# Reading a globin interface, one minibinder variant at a time

A tryptophan sits on a helix of this bacterial globin, offering a binder both a broad ring to lean on and a backbone to hydrogen bond with. The site continues along an arginine-rich loop and across another helix.

The target globin: MTPYHKLGGAEGVQELVNNFYEIMDTDPKASKCRAIHASSLESANKKLFMFLSGWLGGPSLYIEKYGHPRMRKRHFPFKIGFAERDEWLYCMRKAMDMKNLKPEFDKELWGAFERFAEHMRNQDF

The starting minibinder, 67 residues long: GIFSPAQIEWYRQRQHQIFDMLYTINAMADRGLITRKQMERLLDDVDDAVDAGIRQAGEDEARRAAQ

The predicted pose of the binder on its target:
Amino acid sequence: MTPYHKLGGAEGVQELVNNFYEIMDTDPKASKCRAIHASSLESANKKLFMFLSGWLGGPSLYIEKYGHPRMRKRHFPFKIGFAERDEWLYCMRKAMDMKNLKPEFDKELWGAFERFAEHMRNQDF
Amino acid sequence: GIFSPAQIEWYRQRQHQIFDMLYTINAMADRGLITRKQMERLLDDVDDAVDAGIRQAGEDEARRAAQ
């Protein structure tokens, strides 16, 4: 069973992404990460949903629309420095906590997100 | 979309391997084994290699369809 199915398929991934961006938009602890995003988070939400769907073993929505994610940092949906990376992970941790995932799956998924965000951290700010 | 089914499948089969390679490049820079400029060049090289692989998958698919 893929992580996509364990998270609840498209609906589960969309719920995670919605909660993630709601936390980023409203939690003062994520203000630096919020500040590098556009005034509306709708485009970022859609792109992250499409990316995670394929990444977790569901439909390859992002690559179908945009091609492979460009590894040069300026083509991913957000720029990340140390503070922004940490705040990104803070928002994701809270959003995952709201899902109340089984501990083994939570650990696996969190490790994947840590590696993803760490990759983006290499931009000097 | 931008890619054919064969091209999407090529990427799907390799997406985690590609990510692990990119993660390793970043880790080498963090350890001081390569400079940030060298890291950026290697990341560009990975993008170019992925583009080339996707292109080859599309060419192979077209060649099979023509037989």

That tryptophan is the target's W55. The binder's first helix lies against it and reaches target residues R115 to R121, while its second helix follows the target loop from H68 to R72.

Every verdict on binding here comes from a predicted interface score, and the structures too are computed rather than measured. Each candidate mutates the best binder so far, called the parent, and is compared with it.

## N to Y at position 26

Changing N to Y at position 26 leaves the score about level. The asparagine, on the first helix, only grazes target H119, whereas tyrosine rests against target N122. That contact brings no evident gain, and the starting design remains the parent.

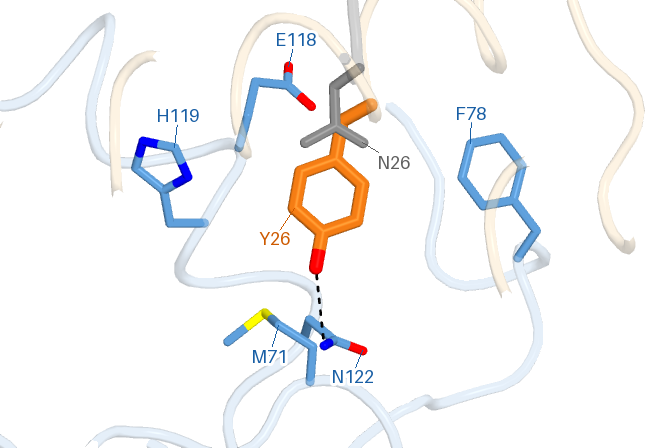
N to Y at position 26, with the old side chain in gray, the new one in orange, and target residues including H119 and N122 in blue. Here and below, any dashes link polar atoms that lie close in one sampled model; some don't hold up in repeat predictions, and the text doesn't count them.

## N to K at position 26

With N to K at position 26, the candidate is superior by the score. Lysine forms a salt bridge with target E118, hydrogen bonds to the backbone of E118 and R121, and lies against R72 and H119. These gains appear to outweigh the nearby positive charges of R72 and R121 and the binder's lost contacts with target M71. K26 is carried forward.

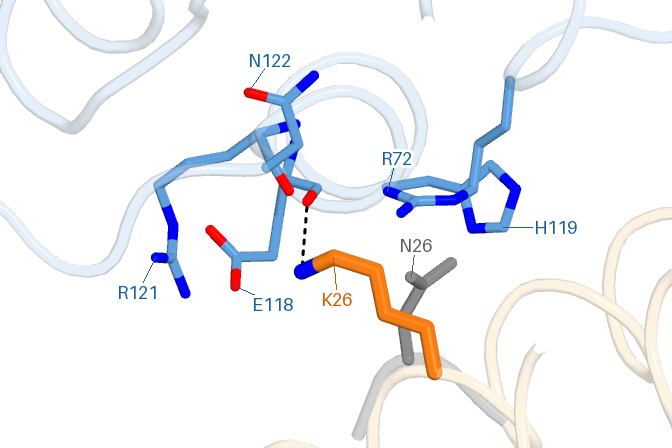
N to K at position 26, with target R72, E118, H119 and R121.

## D to N at position 44

The mutation D to N at position 44 roughly ties with the parent and is not kept. On the second helix, a salt bridge to target K73 becomes a hydrogen bond to the same residue, suggesting that a neutral polar group can serve here.

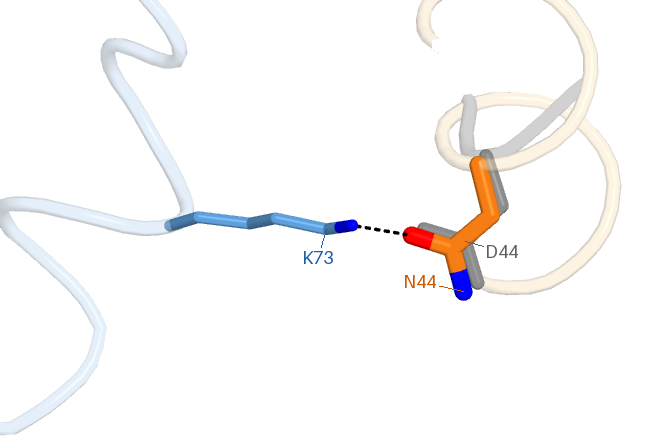
D to N at position 44, beside target K73.

## D to T at position 51

D to T at position 51 is far inferior by the score. The parent's aspartate, on the second helix, hydrogen bonds to target H68 and pairs with the charge of R70. Threonine is neutral and branched, and probably cannot do both jobs, though the candidate has no reliable modelled placement to inspect.

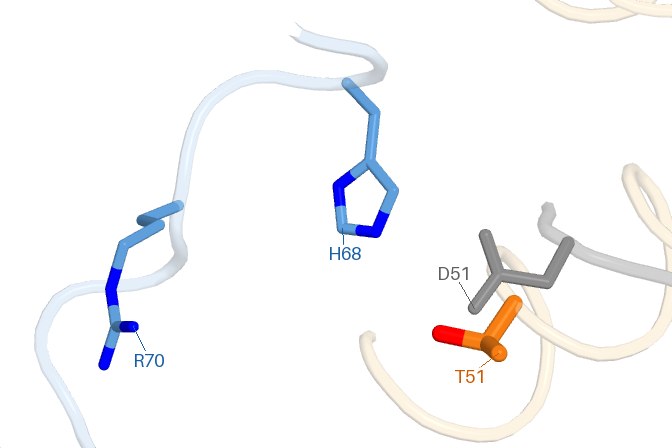
D to T at position 51, with target H68 and R70.

## H to W at position 16

A candidate carrying H to W at position 16 proves far inferior by the score. Both rings, projecting from the first helix, touch target W55 and hydrogen bond to its backbone. Elsewhere, however, binder F19 loses W55 and binder D51 loses its bond to target H68. The larger ring may shift how the whole binder sits.

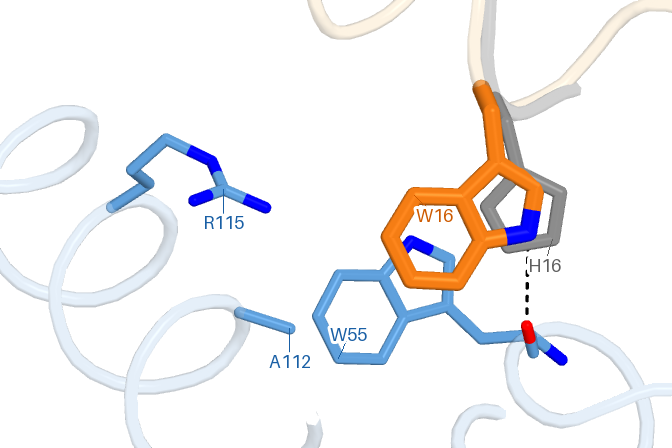
H to W at position 16, with target W55, A112 and R115.

## Q to L at position 17, Y to F at 23, K to R at 26

Together, Q to L at position 17, Y to F at position 23 and K to R at position 26 are inferior by the score. Position 17 has no lasting target contact in either form. F23 trades target E118 for W55, F116 and H119, and R26 retains the salt bridge to E118. Meanwhile, binder H16 loses its hold on W55. That could be the cost, but no single mutation can be blamed.

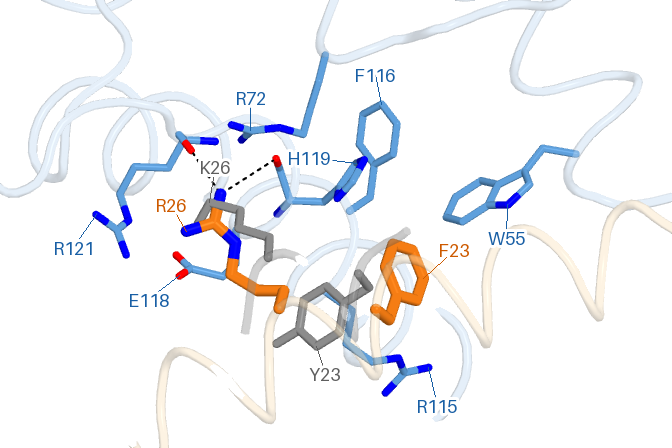
Y to F at position 23 and K to R at position 26, with target residues including W55, R115, E118 and H119.

## D to N at position 30

Changing D to N at position 30 makes the design far inferior by the score. This first-helix aspartate forms a salt bridge with target R121, despite lying near the acidic E118 and D124. The asparagine version cannot be placed with confidence. Since the side chains are similar in shape, the charge is probably what matters.

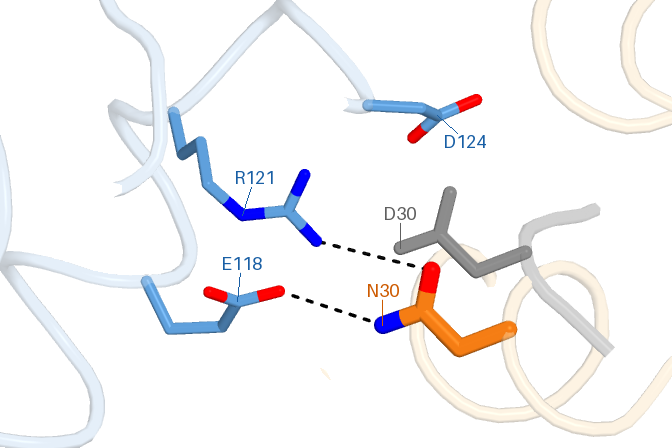
D to N at position 30, with target E118, R121 and D124.

## H to K at position 16

By the score, H to K at position 16 is far inferior, and the prediction settles on no trustworthy arrangement. Histidine offers target W55 a compact ring and a hydrogen bond at once. A long, flexible, charged lysine is presumably a poor substitute.

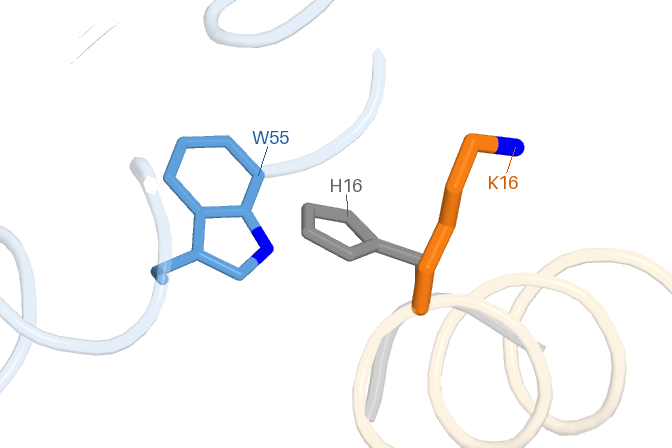
H to K at position 16, beside target W55.

## F to Y at position 3

F to Y at position 3 is superior by the score. In the binder's opening loop, phenylalanine rests on target I63 and G67. Tyrosine keeps the G67 contact and adds a hydrogen bond to the backbone of target H68, while binder I8 picks up I63. The added hydroxyl plausibly anchors the loop, and Y3 joins K26 in the parent.

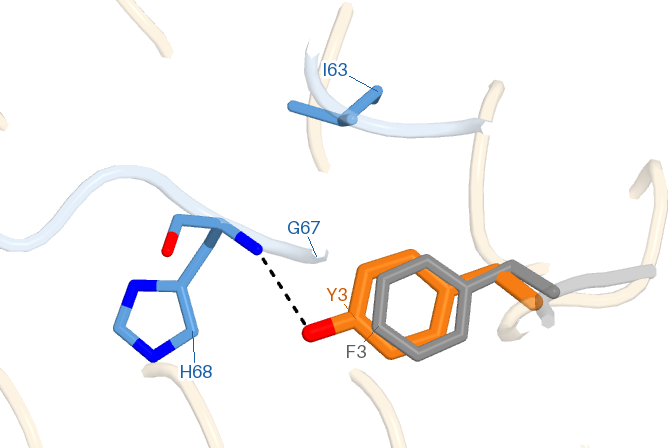
F to Y at position 3, with target I63, G67 and H68.

## H to Q at position 16

With H to Q at position 16, the candidate is inferior by the score. Glutamine can form hydrogen bonds, but here it misses the backbone of target W55 and only brushes that residue. Binder Q15 and F19 also lose their W55 contacts, so histidine may help seat its neighbors.

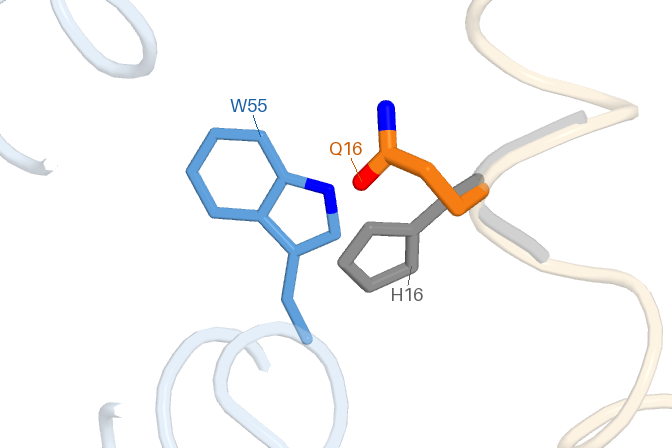
H to Q at position 16, beside target W55.

## F to L at position 19

The mutation F to L at position 19 comes out far inferior by the score. From the middle of the first helix, phenylalanine spans target W55, R115, F116 and H119. Leucine reaches only W55. Being hydrophobic seems insufficient where a broad ring can link the target's helices.

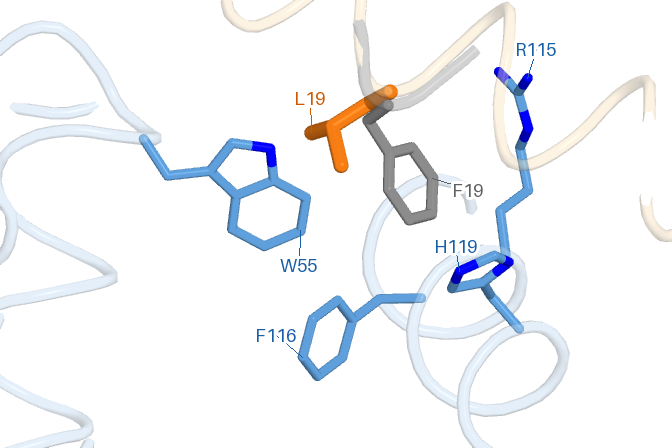
F to L at position 19, with target W55, R115, F116 and H119.

## Q to V at position 15

Q to V at position 15 is far inferior by the score. Both side chains touch target W55 from the first helix, but only glutamine hydrogen bonds to the backbone of target G54. Valine's short, nonpolar side chain cannot supply that bond, which likely explains the drop.

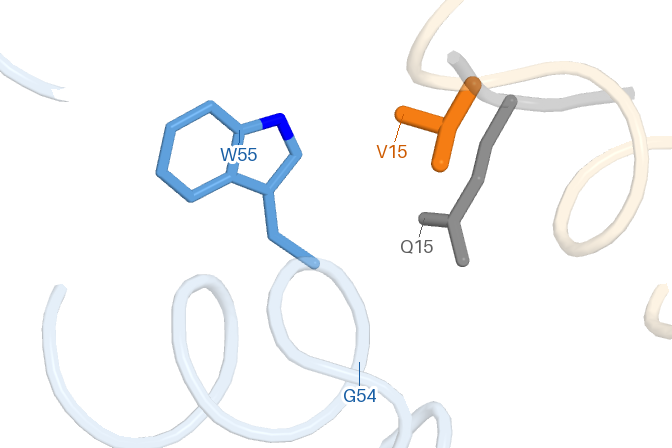
Q to V at position 15, with target G54 and W55.

## Y to L at position 11, D to W at 20, Y to S at 23

Combining Y to L at position 11, D to W at position 20 and Y to S at position 23 gives a candidate far inferior by the score. L11 keeps target I63 and H68 but loses P69. W20 lies against target R115, where aspartate made a salt bridge. S23 merely skims target H119, where tyrosine covered R115, E118 and H119. Any of these first-helix changes could contribute.

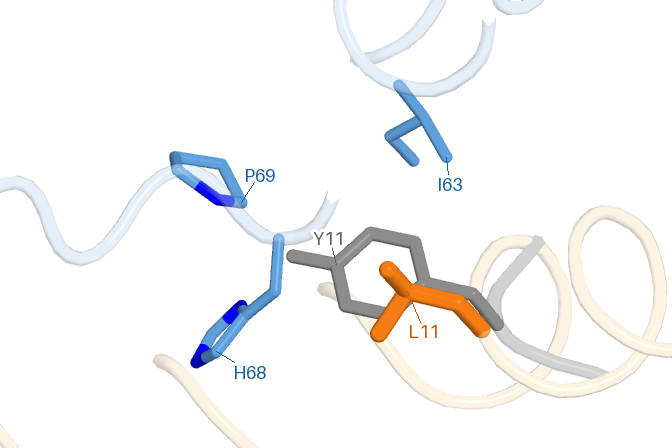
Y to L at position 11, with target I63, H68 and P69.

## K to R at position 26

On its own, K to R at position 26 is inferior by the score. Arginine preserves the salt bridge to target E118 and the backbone bonds to E118 and R121, but gives up the H119 contact. Binder D30 also loses its salt bridge to R121. The bulkier charged group may fit less comfortably among the target's own arginines.

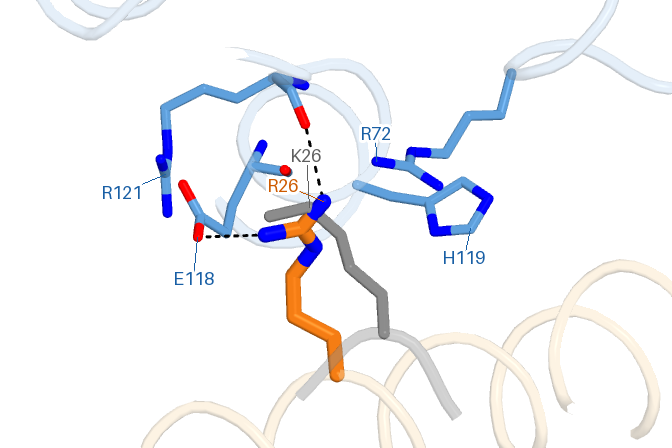
K to R at position 26, with target R72, E118, H119 and R121.

## I to L at position 8, Y to H at 11, L to A at 22

The candidate with I to L at position 8, Y to H at position 11 and L to A at position 22 is superior by the score. L8 keeps target I63 and E64, while H11 keeps I63 and H68 but loses P69. Position 22, which hardly reached target H119, now meets target M71, as do binder I18 and L43.

A smaller side chain may let both helices close around M71, but the credit cannot be divided among the mutations. All three enter the parent.

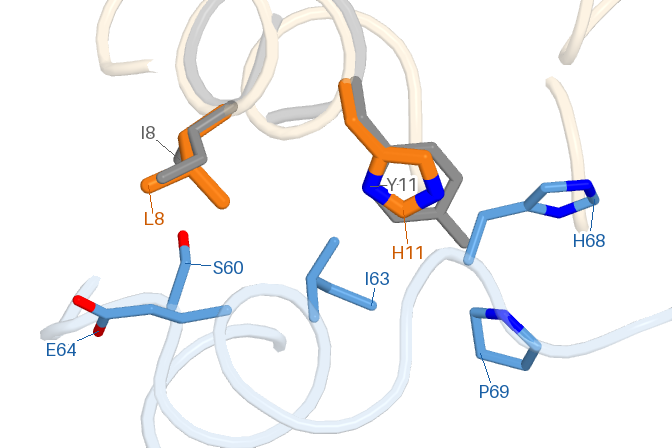
I to L at position 8 and Y to H at position 11, with target residues including I63, E64, H68 and P69.

## Y to V at position 3

Y to V at position 3 is inferior by the score. Valine makes only glancing contact with target I63 and E64, giving up tyrosine's contact with G67 and its bond to the H68 backbone. It seems too short to tie the binder's loop to the target's.

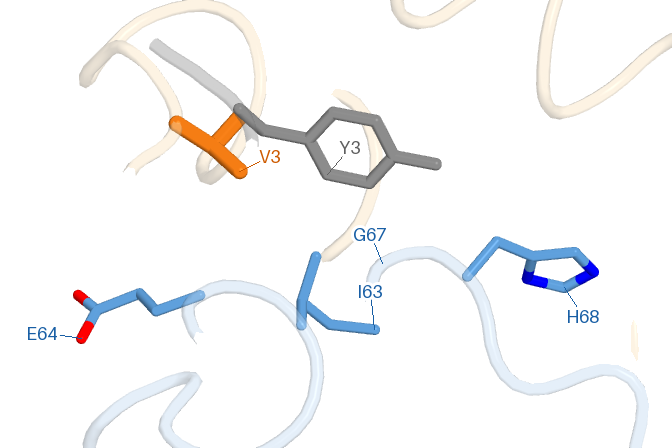
Y to V at position 3, with target I63, E64, G67 and H68.

## Q to E at position 15

After Q to E at position 15, the design is far inferior by the score. Glutamate still touches target W55, but the bond to the G54 backbone disappears, as it does with valine. Glutamate has glutamine's shape without its hydrogen bond donor, which points to that donor as the important feature.

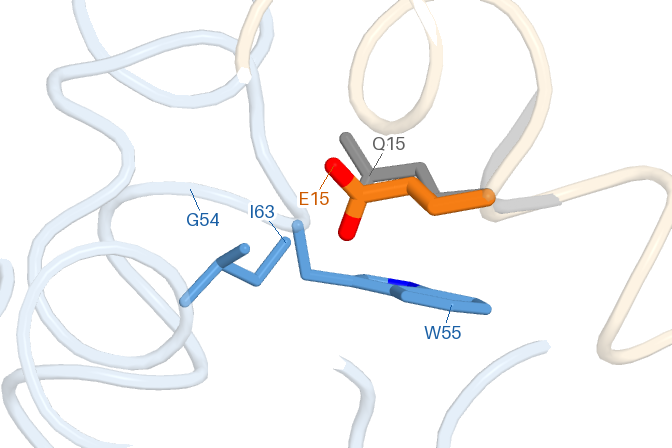
Q to E at position 15, with target G54, W55 and I63.

## Y to E at position 23

Changing Y to E at position 23 yields a candidate inferior by the score. Tyrosine lies across target R115, E118 and H119, whereas glutamate scarcely reaches R115 and forms no salt bridge. This patch appears to favor a covering ring over a negative charge.

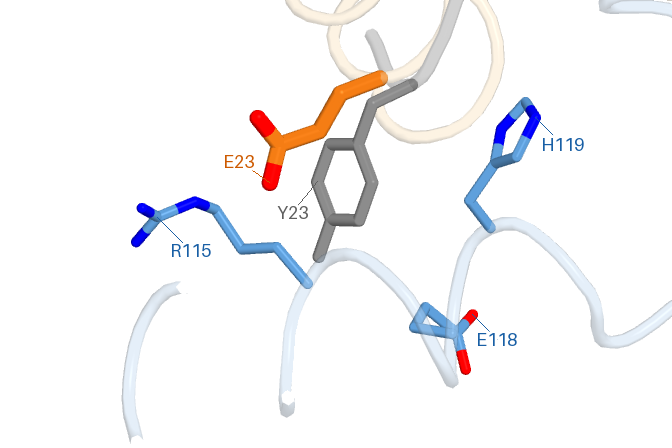
Y to E at position 23, with target R115, E118 and H119.

## The resulting design

The best design in the series carries Y3, L8, H11, A22 and K26. It is far superior to the start by the score, and its interface is predicted with confidence.

Its sequence: GIYSPAQLEWHRQRQHQIFDMAYTIKAMADRGLITRKQMERLLDDVDDAVDAGIRQAGEDEARRAAQ

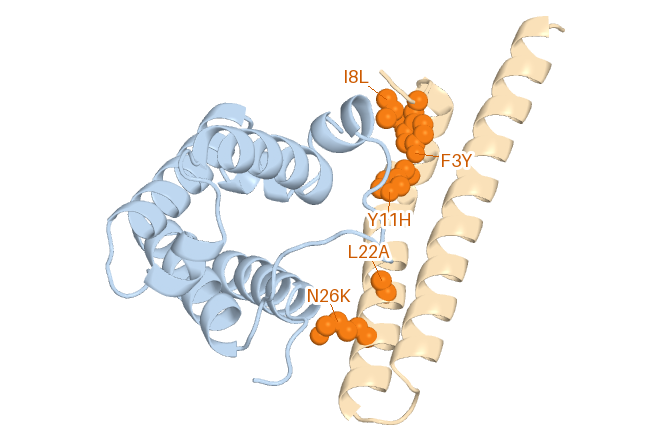
The whole final complex, with the target in pale blue, the binder in pale orange, and side chains that differ from the start as orange spheres.

## What this globin wants from a binder

Around target W55, the predictions favor a precise fit: glutamine at binder position 15 to bond with the G54 backbone, histidine at 16 to bond with and rest against W55, and phenylalanine at 19 to reach across to F116 and H119. Every replacement tried at these positions is inferior, even chemically similar ones.

Farther along the first helix, they favor tyrosine at 23, lysine at 26 facing target E118, and aspartate at 30 facing target R121. The target's H68 loop is best served by tyrosine at binder position 3 and aspartate at 51. Binder L8, H11 and A22 are favored as a set. Binder D47 also holds that loop in the models, though no candidate tests it.

The predictions argue against shrinking the rings at 3, 19 and 23, enlarging H16 or K26, removing the donor at 15, and replacing the acids at 30 and 51 with neutral residues. Salt bridges need judging individually: aspartate to asparagine makes little difference at position 44, yet at position 30 it carries a large cost in predicted binding.